Substitutions in a minibinder against Turicibacter dihydrofolate reductase

Target sequence: MISLIVAFDRHQLIGSKNRLPWHYKEDLAYFKQTTMGHDILMGRQTFESILSYQNKPLPNRHHYVLTTTTNYDYEEVTVLANWKTIIQNYPKEKELFIIGGRSVYEQILPYADRLYITHIDQVFEGDTYFPTIDWNEWVCMKEYLSGELRFAVYERMS

Starting binder: MFSLVMIIYQNFGDYTDDEKFDELFNKLIELFNSEGGRGDSKEFLELAEKVMKYGEEVKKRREQ

In silico complex, binder last:
Amino acid sequence: MISLIVAFDRHQLIGSKNRLPWHYKEDLAYFKQTTMGHDILMGRQTFESILSYQNKPLPNRHHYVLTTTTNYDYEEVTVLANWKTIIQNYPKEKELFIIGGRSVYEQILPYADRLYITHIDQVFEGDTYFPTIDWNEWVCMKEYLSGELRFAVYERMS
Amino acid sequence: MFSLVMIIYQNFGDYTDDEKFDELFNKLIELFNSEGGRGDSKEFLELAEKVMKYGEEVKKRREQ
Repeated sequence: MISLIVAFDRHQLIGSKNRLPWHYKEDLAYFKQTTMGHDILMGRQTFESILSYQNKPLPNRHHYVLTTTTNYDYEEVTVLANWKTIIQNYPKEKELFIIGGRSVYEQILPYADRLYITHIDQVFEGDTYFPTIDWNEWVCMKEYLSGELRFAVYERMS
Repeated sequence: MFSLVMIIYQNFGDYTDDEKFDELFNKLIELFNSEGGRGDSKEFLELAEKVMKYGEEVKKRREQ
């Protein structure tokens, strides 16, 4: 199972100059609960943002880091030059979460089976947007509304 | 992209059921947002360190 997980505003904003203009405690909880105990895949910039604050990977999740220029010496980290082999060979009974950034989302979105989207009913200023989604390809399987947040899970129709 | 607020939650978010931890973490979010999401002021970094230190104390109590 290949899943993307993301929070974005009304215009699909996901960041501004490598920063988020928001924090919602419920979304922080949702991300942790959803990804805990699963493998996560990310680009180098996303992984280095994690390292910059704690000099270690996130707890209880195996990290696949896409890069051709850097190596990392952590047991819970696997460096990949490209994403195709892991996506094509990922076990059907497991779930791999793609956690960003924009370039990784854009490249993997055509192959994703499921989208976990936190829709933030606000408009923020920023410069980085989630790739265009063809909503005709996706069915909302469940959603939960809380304040400005709508937590939706979408599955690809075929 | 991860911020320090997100990193703290990933490590210590299970402790938001502790009243003091939850209060400190909420203050950290409020400060982060009031500074436009920069997360680099002295006041923010000092509060973040306090939140992490208290989170470690809660963690130790629950592991014993």

All structures and effects reported here were computed rather than measured.

1. In silico, Y9M/D22S left affinity for the target about where it was in the parent sequence (the best design so far, here the starting binder). In the binder's first helix, Y9 had rested against target L28, A29 and K32, and methionine kept only L28 and A29. In the second helix, serine replaced the salt bridge from D22 to target K25 with a hydrogen bond. Binder Q10 also lost its backbone hydrogen bond to target K32, and binder F25 its contact with target L28. Neither the aromatic ring nor the charge appeared essential, and the parent sequence was kept.

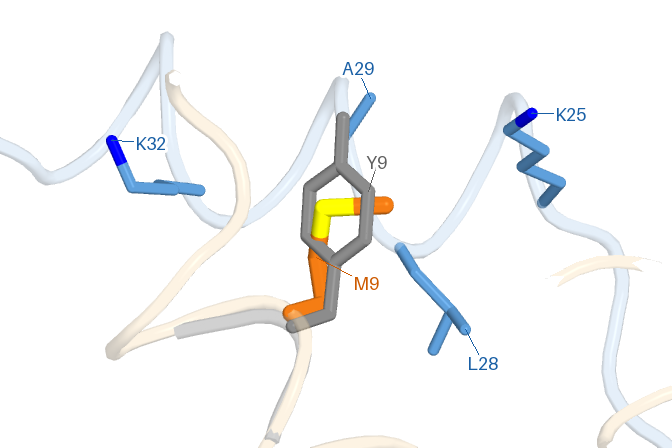
Y9M beside target K25, L28, A29 and K32, with the old side chain gray, the new one orange and target residues blue. Throughout, dashed lines are the polar contacts of just the one model drawn; the text goes by what most predictions agree on, which may be fewer bonds.

2. For the F2Y/D14K variant, binding was expected to be much weaker than the parent sequence's, and the complex could not be modelled reliably. Binder F2, in the N-terminal loop, had sat among target F31, T46, I50, L58 and I99, a largely hydrophobic pocket that may not suit a hydroxyl. Lysine at loop position 14 put a positive charge where aspartate had paired with target K32. Either substitution could have been responsible, and both were dropped.

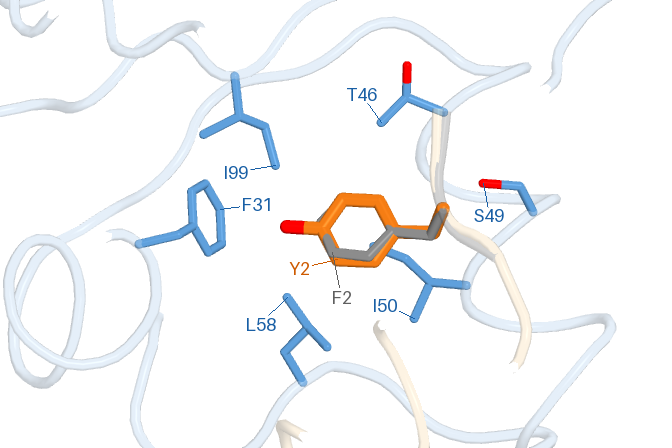
F2Y among target F31, T46, S49, I50, L58 and I99.

3. The F32Y variant, set against the parent sequence, was predicted to be a stronger binder. Phenylalanine at this second-helix position had touched target H23. Tyrosine kept that contact, reached target W22 and formed a hydrogen bond to the backbone of target L20. The gain probably came from a closer fit to this target loop, whose backbone offers partners for a polar group. F32Y was carried forward.

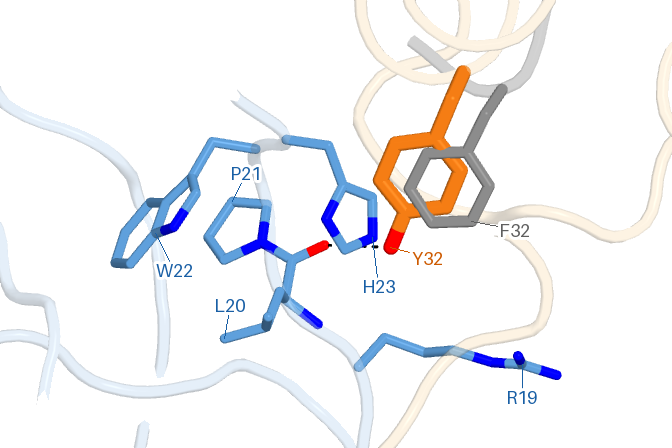
F32Y beside target R19, L20, P21, W22 and H23.

4. With L4R/Q10E, predicted target binding was enhanced. In the first helix, arginine lay against target Y53 as leucine had. Glutamate kept the contacts of Q10 with target F31, K32 and L58, including the backbone hydrogen bond to K32, and turned the hydrogen bond with target R61 into a salt bridge. That charge pairing was the likelier source of the gain, although the substitutions were not tested separately. Both entered the parent sequence.

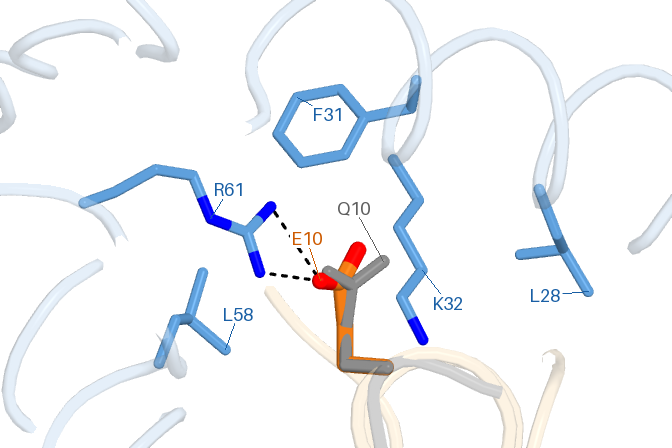
Q10E near target L28, F31, K32, L58 and R61.

5. Modelling indicated that G13S/S34K should lower affinity. Binder G13, in the loop after the first helix, had only grazed target K32. Serine formed a hydrogen bond to that lysine, while neighbouring D14 lost its salt bridge to it, and binder F2 gained contact with target S49. Position 34, in the second helix, had no persistent contact before or after. Losing a flexible glycine or adding a positive charge may have been costly, but the contacts did not settle the cause. The variant was set aside.

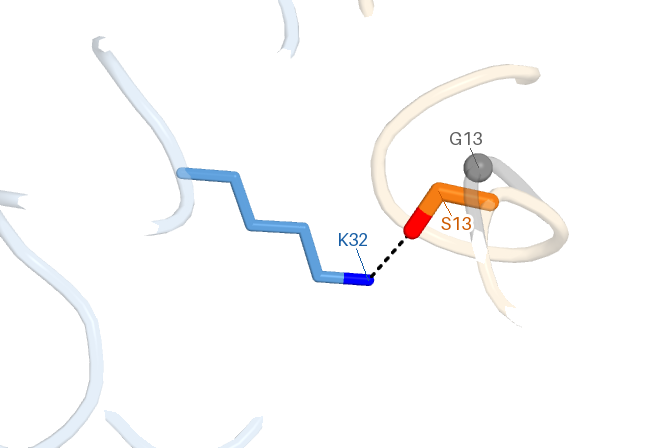
G13S next to target K32.

6. For V51T, expected binding was on par with the parent sequence's. Neither valine nor the similarly shaped but more polar threonine engaged the target from this position in the binder's third helix. Valine was retained.

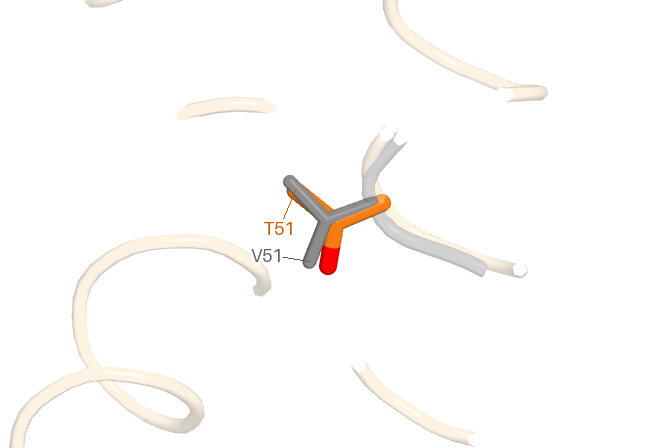
V51T, with no target residue close enough to be drawn.

7. The Y32S variant was modelled as roughly equivalent to the parent sequence as a binder. Serine gave up the tyrosine's packing against target W22 and H23 and its hydrogen bond to the L20 backbone, but formed a hydrogen bond to H23. Binder M1 and M6 lost contact with target Q45 and H23, respectively. Since both tyrosine and serine served where phenylalanine had done less well, a hydroxyl able to bond to this loop may have mattered more than the ring. Y32 stayed.

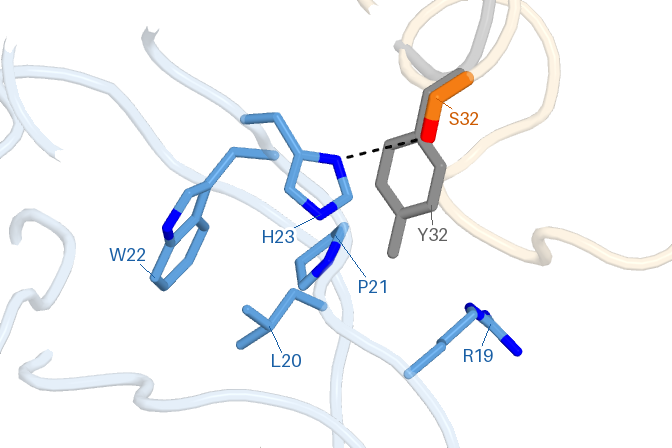
Y32S beside target R19, L20, P21, W22 and H23.

8. With D14E, predicted binding was preserved. The longer glutamate kept the negative charge in this binder loop but only brushed target K32, where aspartate had formed a salt bridge. The bridge itself therefore seemed dispensable, which made its loss a poor explanation for variant 5. The parent sequence was unchanged.

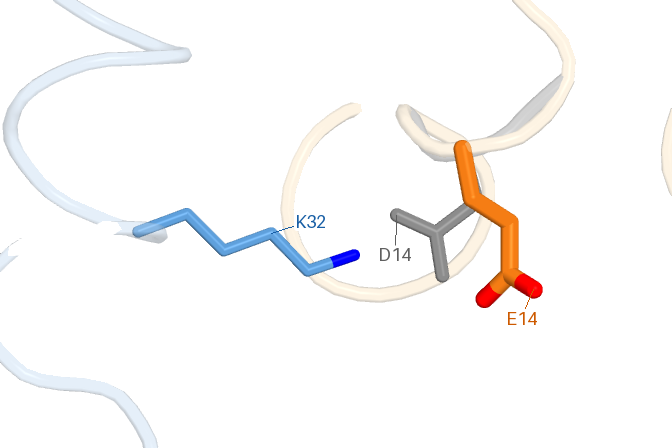
D14E next to target K32.

9. In silico, Y9R/D14Q lowered affinity sharply, and no dependable placement of the binder emerged. Arginine brought a positive charge to a position that had lain against target L28, A29 and K32, while glutamine removed a negative charge near the same lysine. Repulsion from this basic patch was a plausible cause, though neither substitution was isolated. Both were discarded.

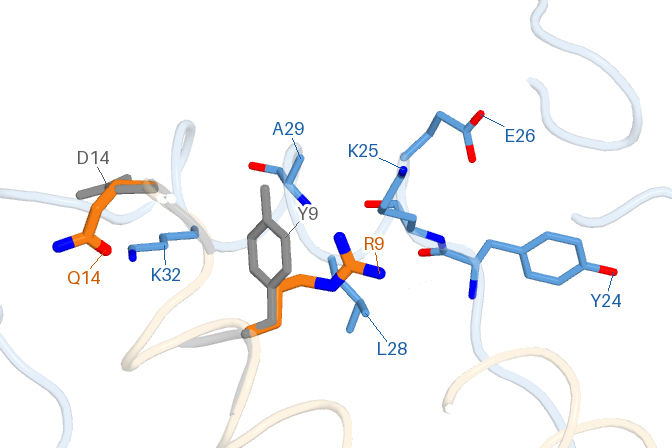
Y9R/D14Q laid onto the earlier design's pose, near target Y24, K25, E26, L28, A29 and K32.

10. For the R4W variant, binding was expected to match the parent sequence's. Tryptophan rested against target Y53 as arginine had, and binder F2 gained a backbone hydrogen bond to Y53. Leucine, arginine and tryptophan had all made this packing contact, suggesting that position 4 offered the tyrosine a surface and did not need a charge. R4 was kept.

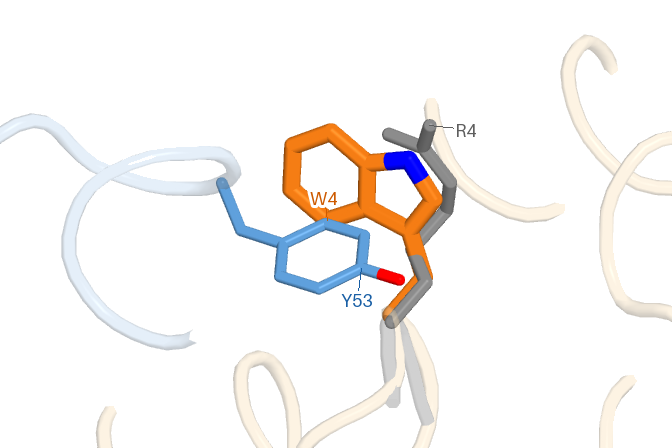
R4W against target Y53.

11. The E10L/N33E variant was predicted to be a far weaker binder than the parent sequence. Leucine still touched target F31, K32 and L58, but lost the salt bridge to R61 and the backbone hydrogen bond to K32. In the second helix, glutamate kept the hydrogen bond that N33 had made to the backbone of target H23. The binder's N-terminus also shifted: M1 exchanged target Q45 and S49 for K17 and L20, and F2 lost its backbone hydrogen bond to S49. Leaving R61 without a partner seemed the main cost, though N33E may have contributed. Neither substitution was adopted.

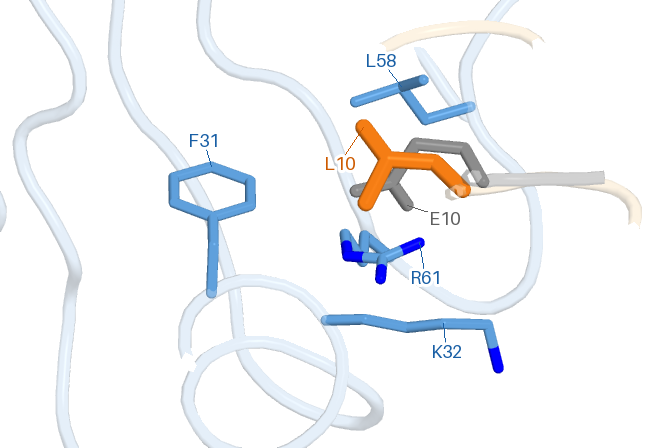
E10L near target F31, K32, L58 and R61.

12. With T16I, modelled binding was essentially unchanged. Threonine in this binder loop had made only a glancing contact with target K25, and the more hydrophobic isoleucine made no lasting contact. The position appeared peripheral, and T16 remained.

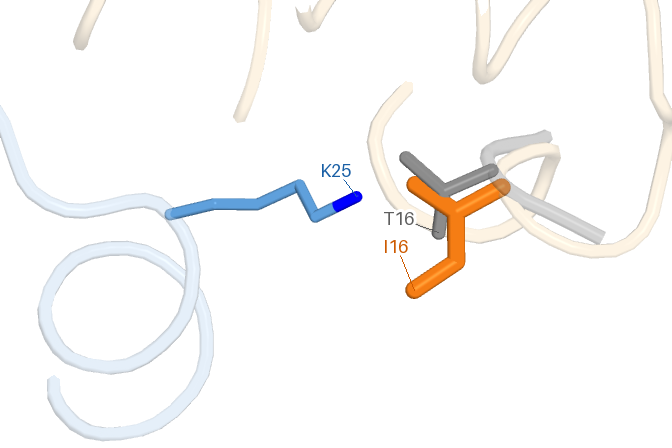
T16I near target K25.

13. According to the predictions, Y9H/I29L should reduce affinity. Histidine kept target L28 and A29 but lost K32, as methionine had in variant 1 without a net penalty. In the second helix, leucine kept the contact of I29 with target K25 but lost H23, while binder T16 came to rest against K25. The decline could have reflected the lost H23 packing, or a more polar side chain against L28 and A29. The parent sequence stood.

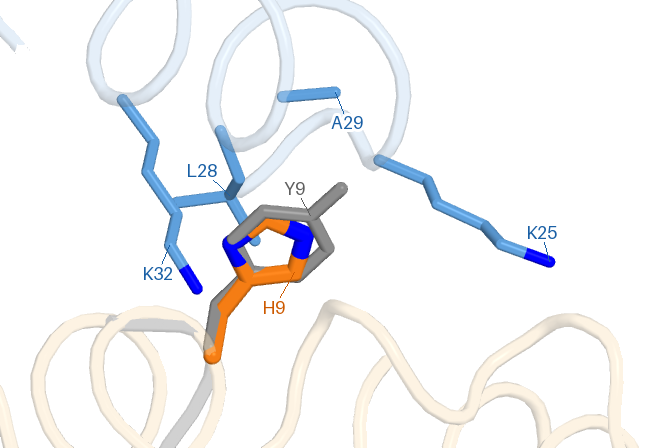
Y9H beside target K25, L28, A29 and K32.

14. For F2L/D22N, expected binding was much weaker than the parent sequence's. Leucine reached target I50 and L58 but lost F31, T46 and I99, along with the backbone hydrogen bond to S49. Binder M1 also lost target Q45 and S49. Asparagine reduced the salt bridge with target K25 to a hydrogen bond, an exchange that variant 1 had tolerated with serine. An underfilled pocket at position 2 was thus the more probable cause. The variant was not kept.

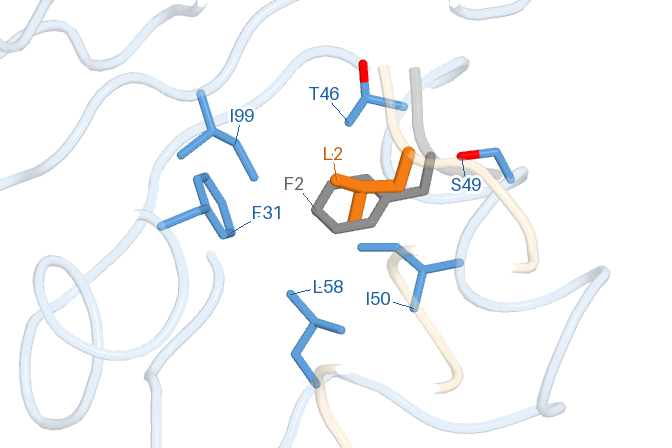
F2L among target F31, T46, S49, I50, L58 and I99.

15. The F25P/Y32R variant was computed to be a much weaker binder than the parent sequence, and its bound arrangement was uncertain. Binder F25 had lain against target K25 and L28. Proline removed that ring and, lacking a backbone NH, may have disrupted the second helix. Arginine replaced the tyrosine that engaged target L20, W22 and H23, bringing a positive charge to the loop that carries target R19. The effects could not be separated, and both substitutions were dropped.

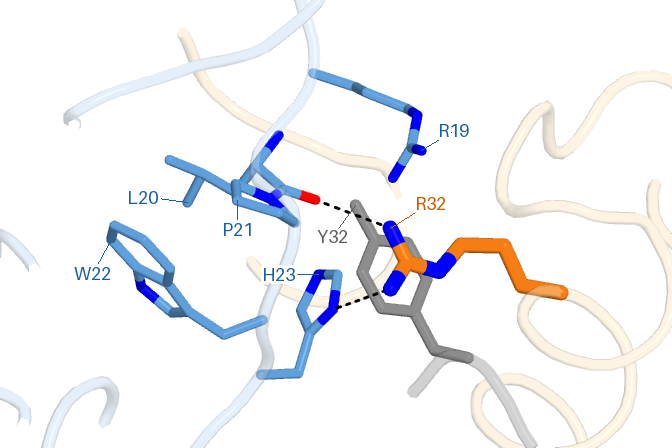
Y32R beside target R19, L20, P21, W22 and H23.

16. With M6Q/G39Q, predicted target binding was enhanced. In the first helix, glutamine kept the methionine's contact with target L28 but gave up L20 and H23. In the loop after the second helix, G39 had made no persistent contact, whereas glutamine formed a hydrogen bond to target Y53. Binder S3 and N33 also gained packing against target H23 and W22, respectively. The new hydrogen bond, a resettling along the target loop or both could have explained the gain. The pair was carried forward.

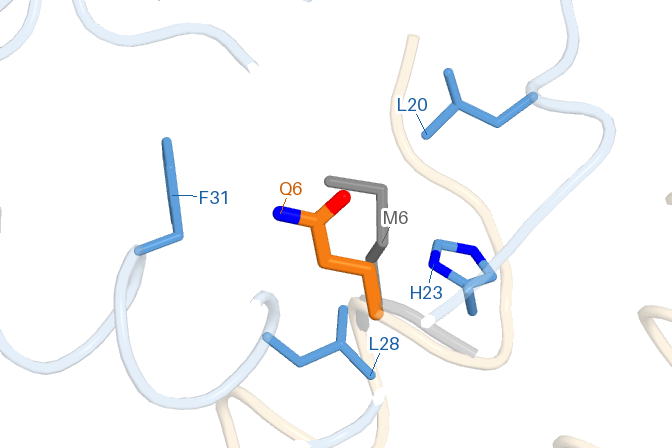
M6Q near target L20, H23, L28 and F31.

17. In silico, E10L/N11E caused a large drop in affinity. Leucine kept the packing against target F31, K32 and L58, and this time the backbone hydrogen bond to K32, but again lost the salt bridge to R61. Next to it in the first helix, N11E exchanged a hydrogen bond to target Q54 for a salt bridge to K56. Packing against target H23 passed from binder S3 to Q6. Both E10L variants had now fared much worse with different accompanying substitutions, implicating the lost pairing with R61, for which a bridge to K56 did not appear to compensate. The parent sequence was retained.

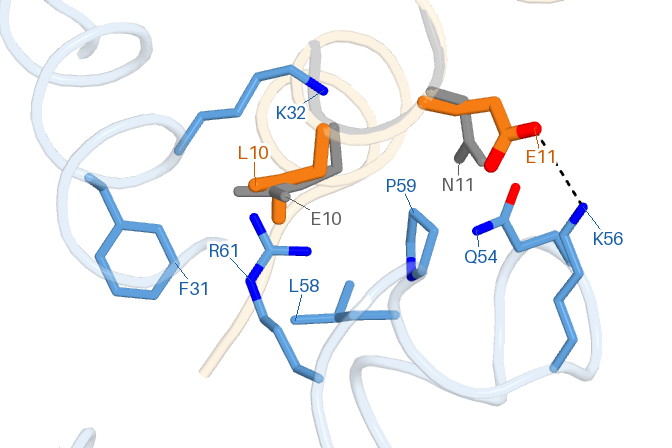
E10L/N11E near target F31, K32, Q54, K56, L58, P59 and R61.

18. For the V5W/E10K variant, binding was expected to be far weaker than the parent sequence's, and the binder could not be positioned with confidence. Lysine reversed the charge facing target R61 and K32, so repulsion was likely. Tryptophan may also have crowded the spot where V5, in the first helix, had met target H23. Neither substitution was kept.

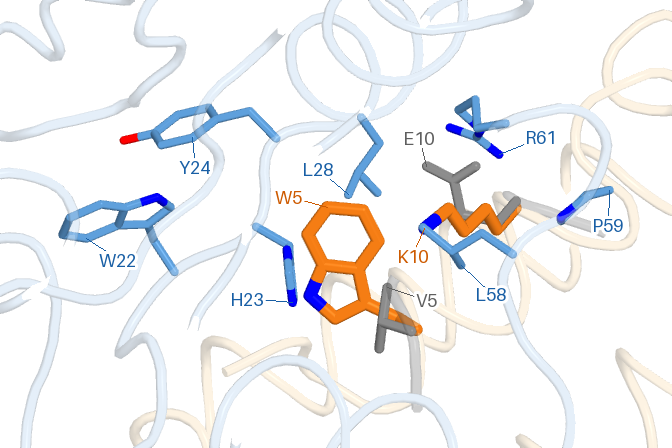
V5W/E10K laid onto the earlier design's pose, near target W22, H23, Y24, L28, L58, P59 and R61.

19. The G36N variant, set against the parent sequence, was predicted to be an equivalent binder. Glycine in this binder loop had made a backbone hydrogen bond to target R19. Asparagine only skimmed target R19, L20 and P21, but binder G37 took over the backbone bond, which probably offset the loss. G36 stayed.

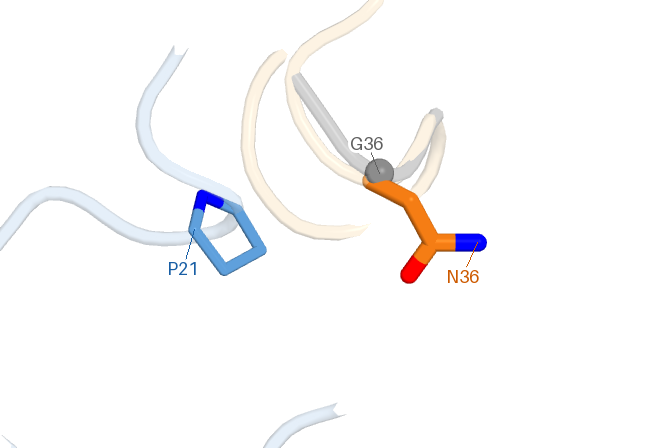
G36N near target P21.

The best design was variant 16, carrying L4R/M6Q/Q10E/F32Y/G39Q. It was predicted to bind far better than the starting binder, and its interface was modelled with confidence.

Final sequence: MFSRVQIIYENFGDYTDDEKFDELFNKLIELYNSEGGRQDSKEFLELAEKVMKYGEEVKKRREQ

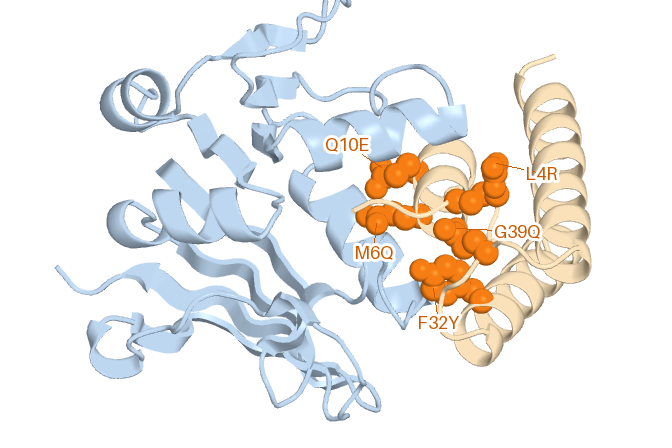
The whole final complex, with the target pale blue, the binder pale orange and side chains that differ from the start as orange spheres.

The predictions favored a phenylalanine at binder position 2, filling the pocket of target F31, T46, I50, L58 and I99, and a glutamate at position 10, paired with target R61. They also favored a hydroxyl-bearing residue at position 32, tyrosine or serine, able to hydrogen-bond to the target loop from L20 to H23. Glutamines at 6 and 39 helped as a pair, the latter reaching target Y53. Supporting contacts came from binder I7 against target I50, Y53 and Q54, from Y9 and F25 against target L28, and from V5 and I29 against target H23, although none of these positions was varied alone. Positions 4, 16, 36 and 51 tolerated the substitutions tried, and the salt bridges from D14 and D22 seemed optional.

The predictions argued against replacing F2 with leucine or tyrosine, removing or reversing the charge at position 10, adding positive charge at 9 or 14 near target K32, and combining a second-helix proline with arginine at 32. Each of these cautions came from variants with paired substitutions, and the one at position 10 had the most consistent support.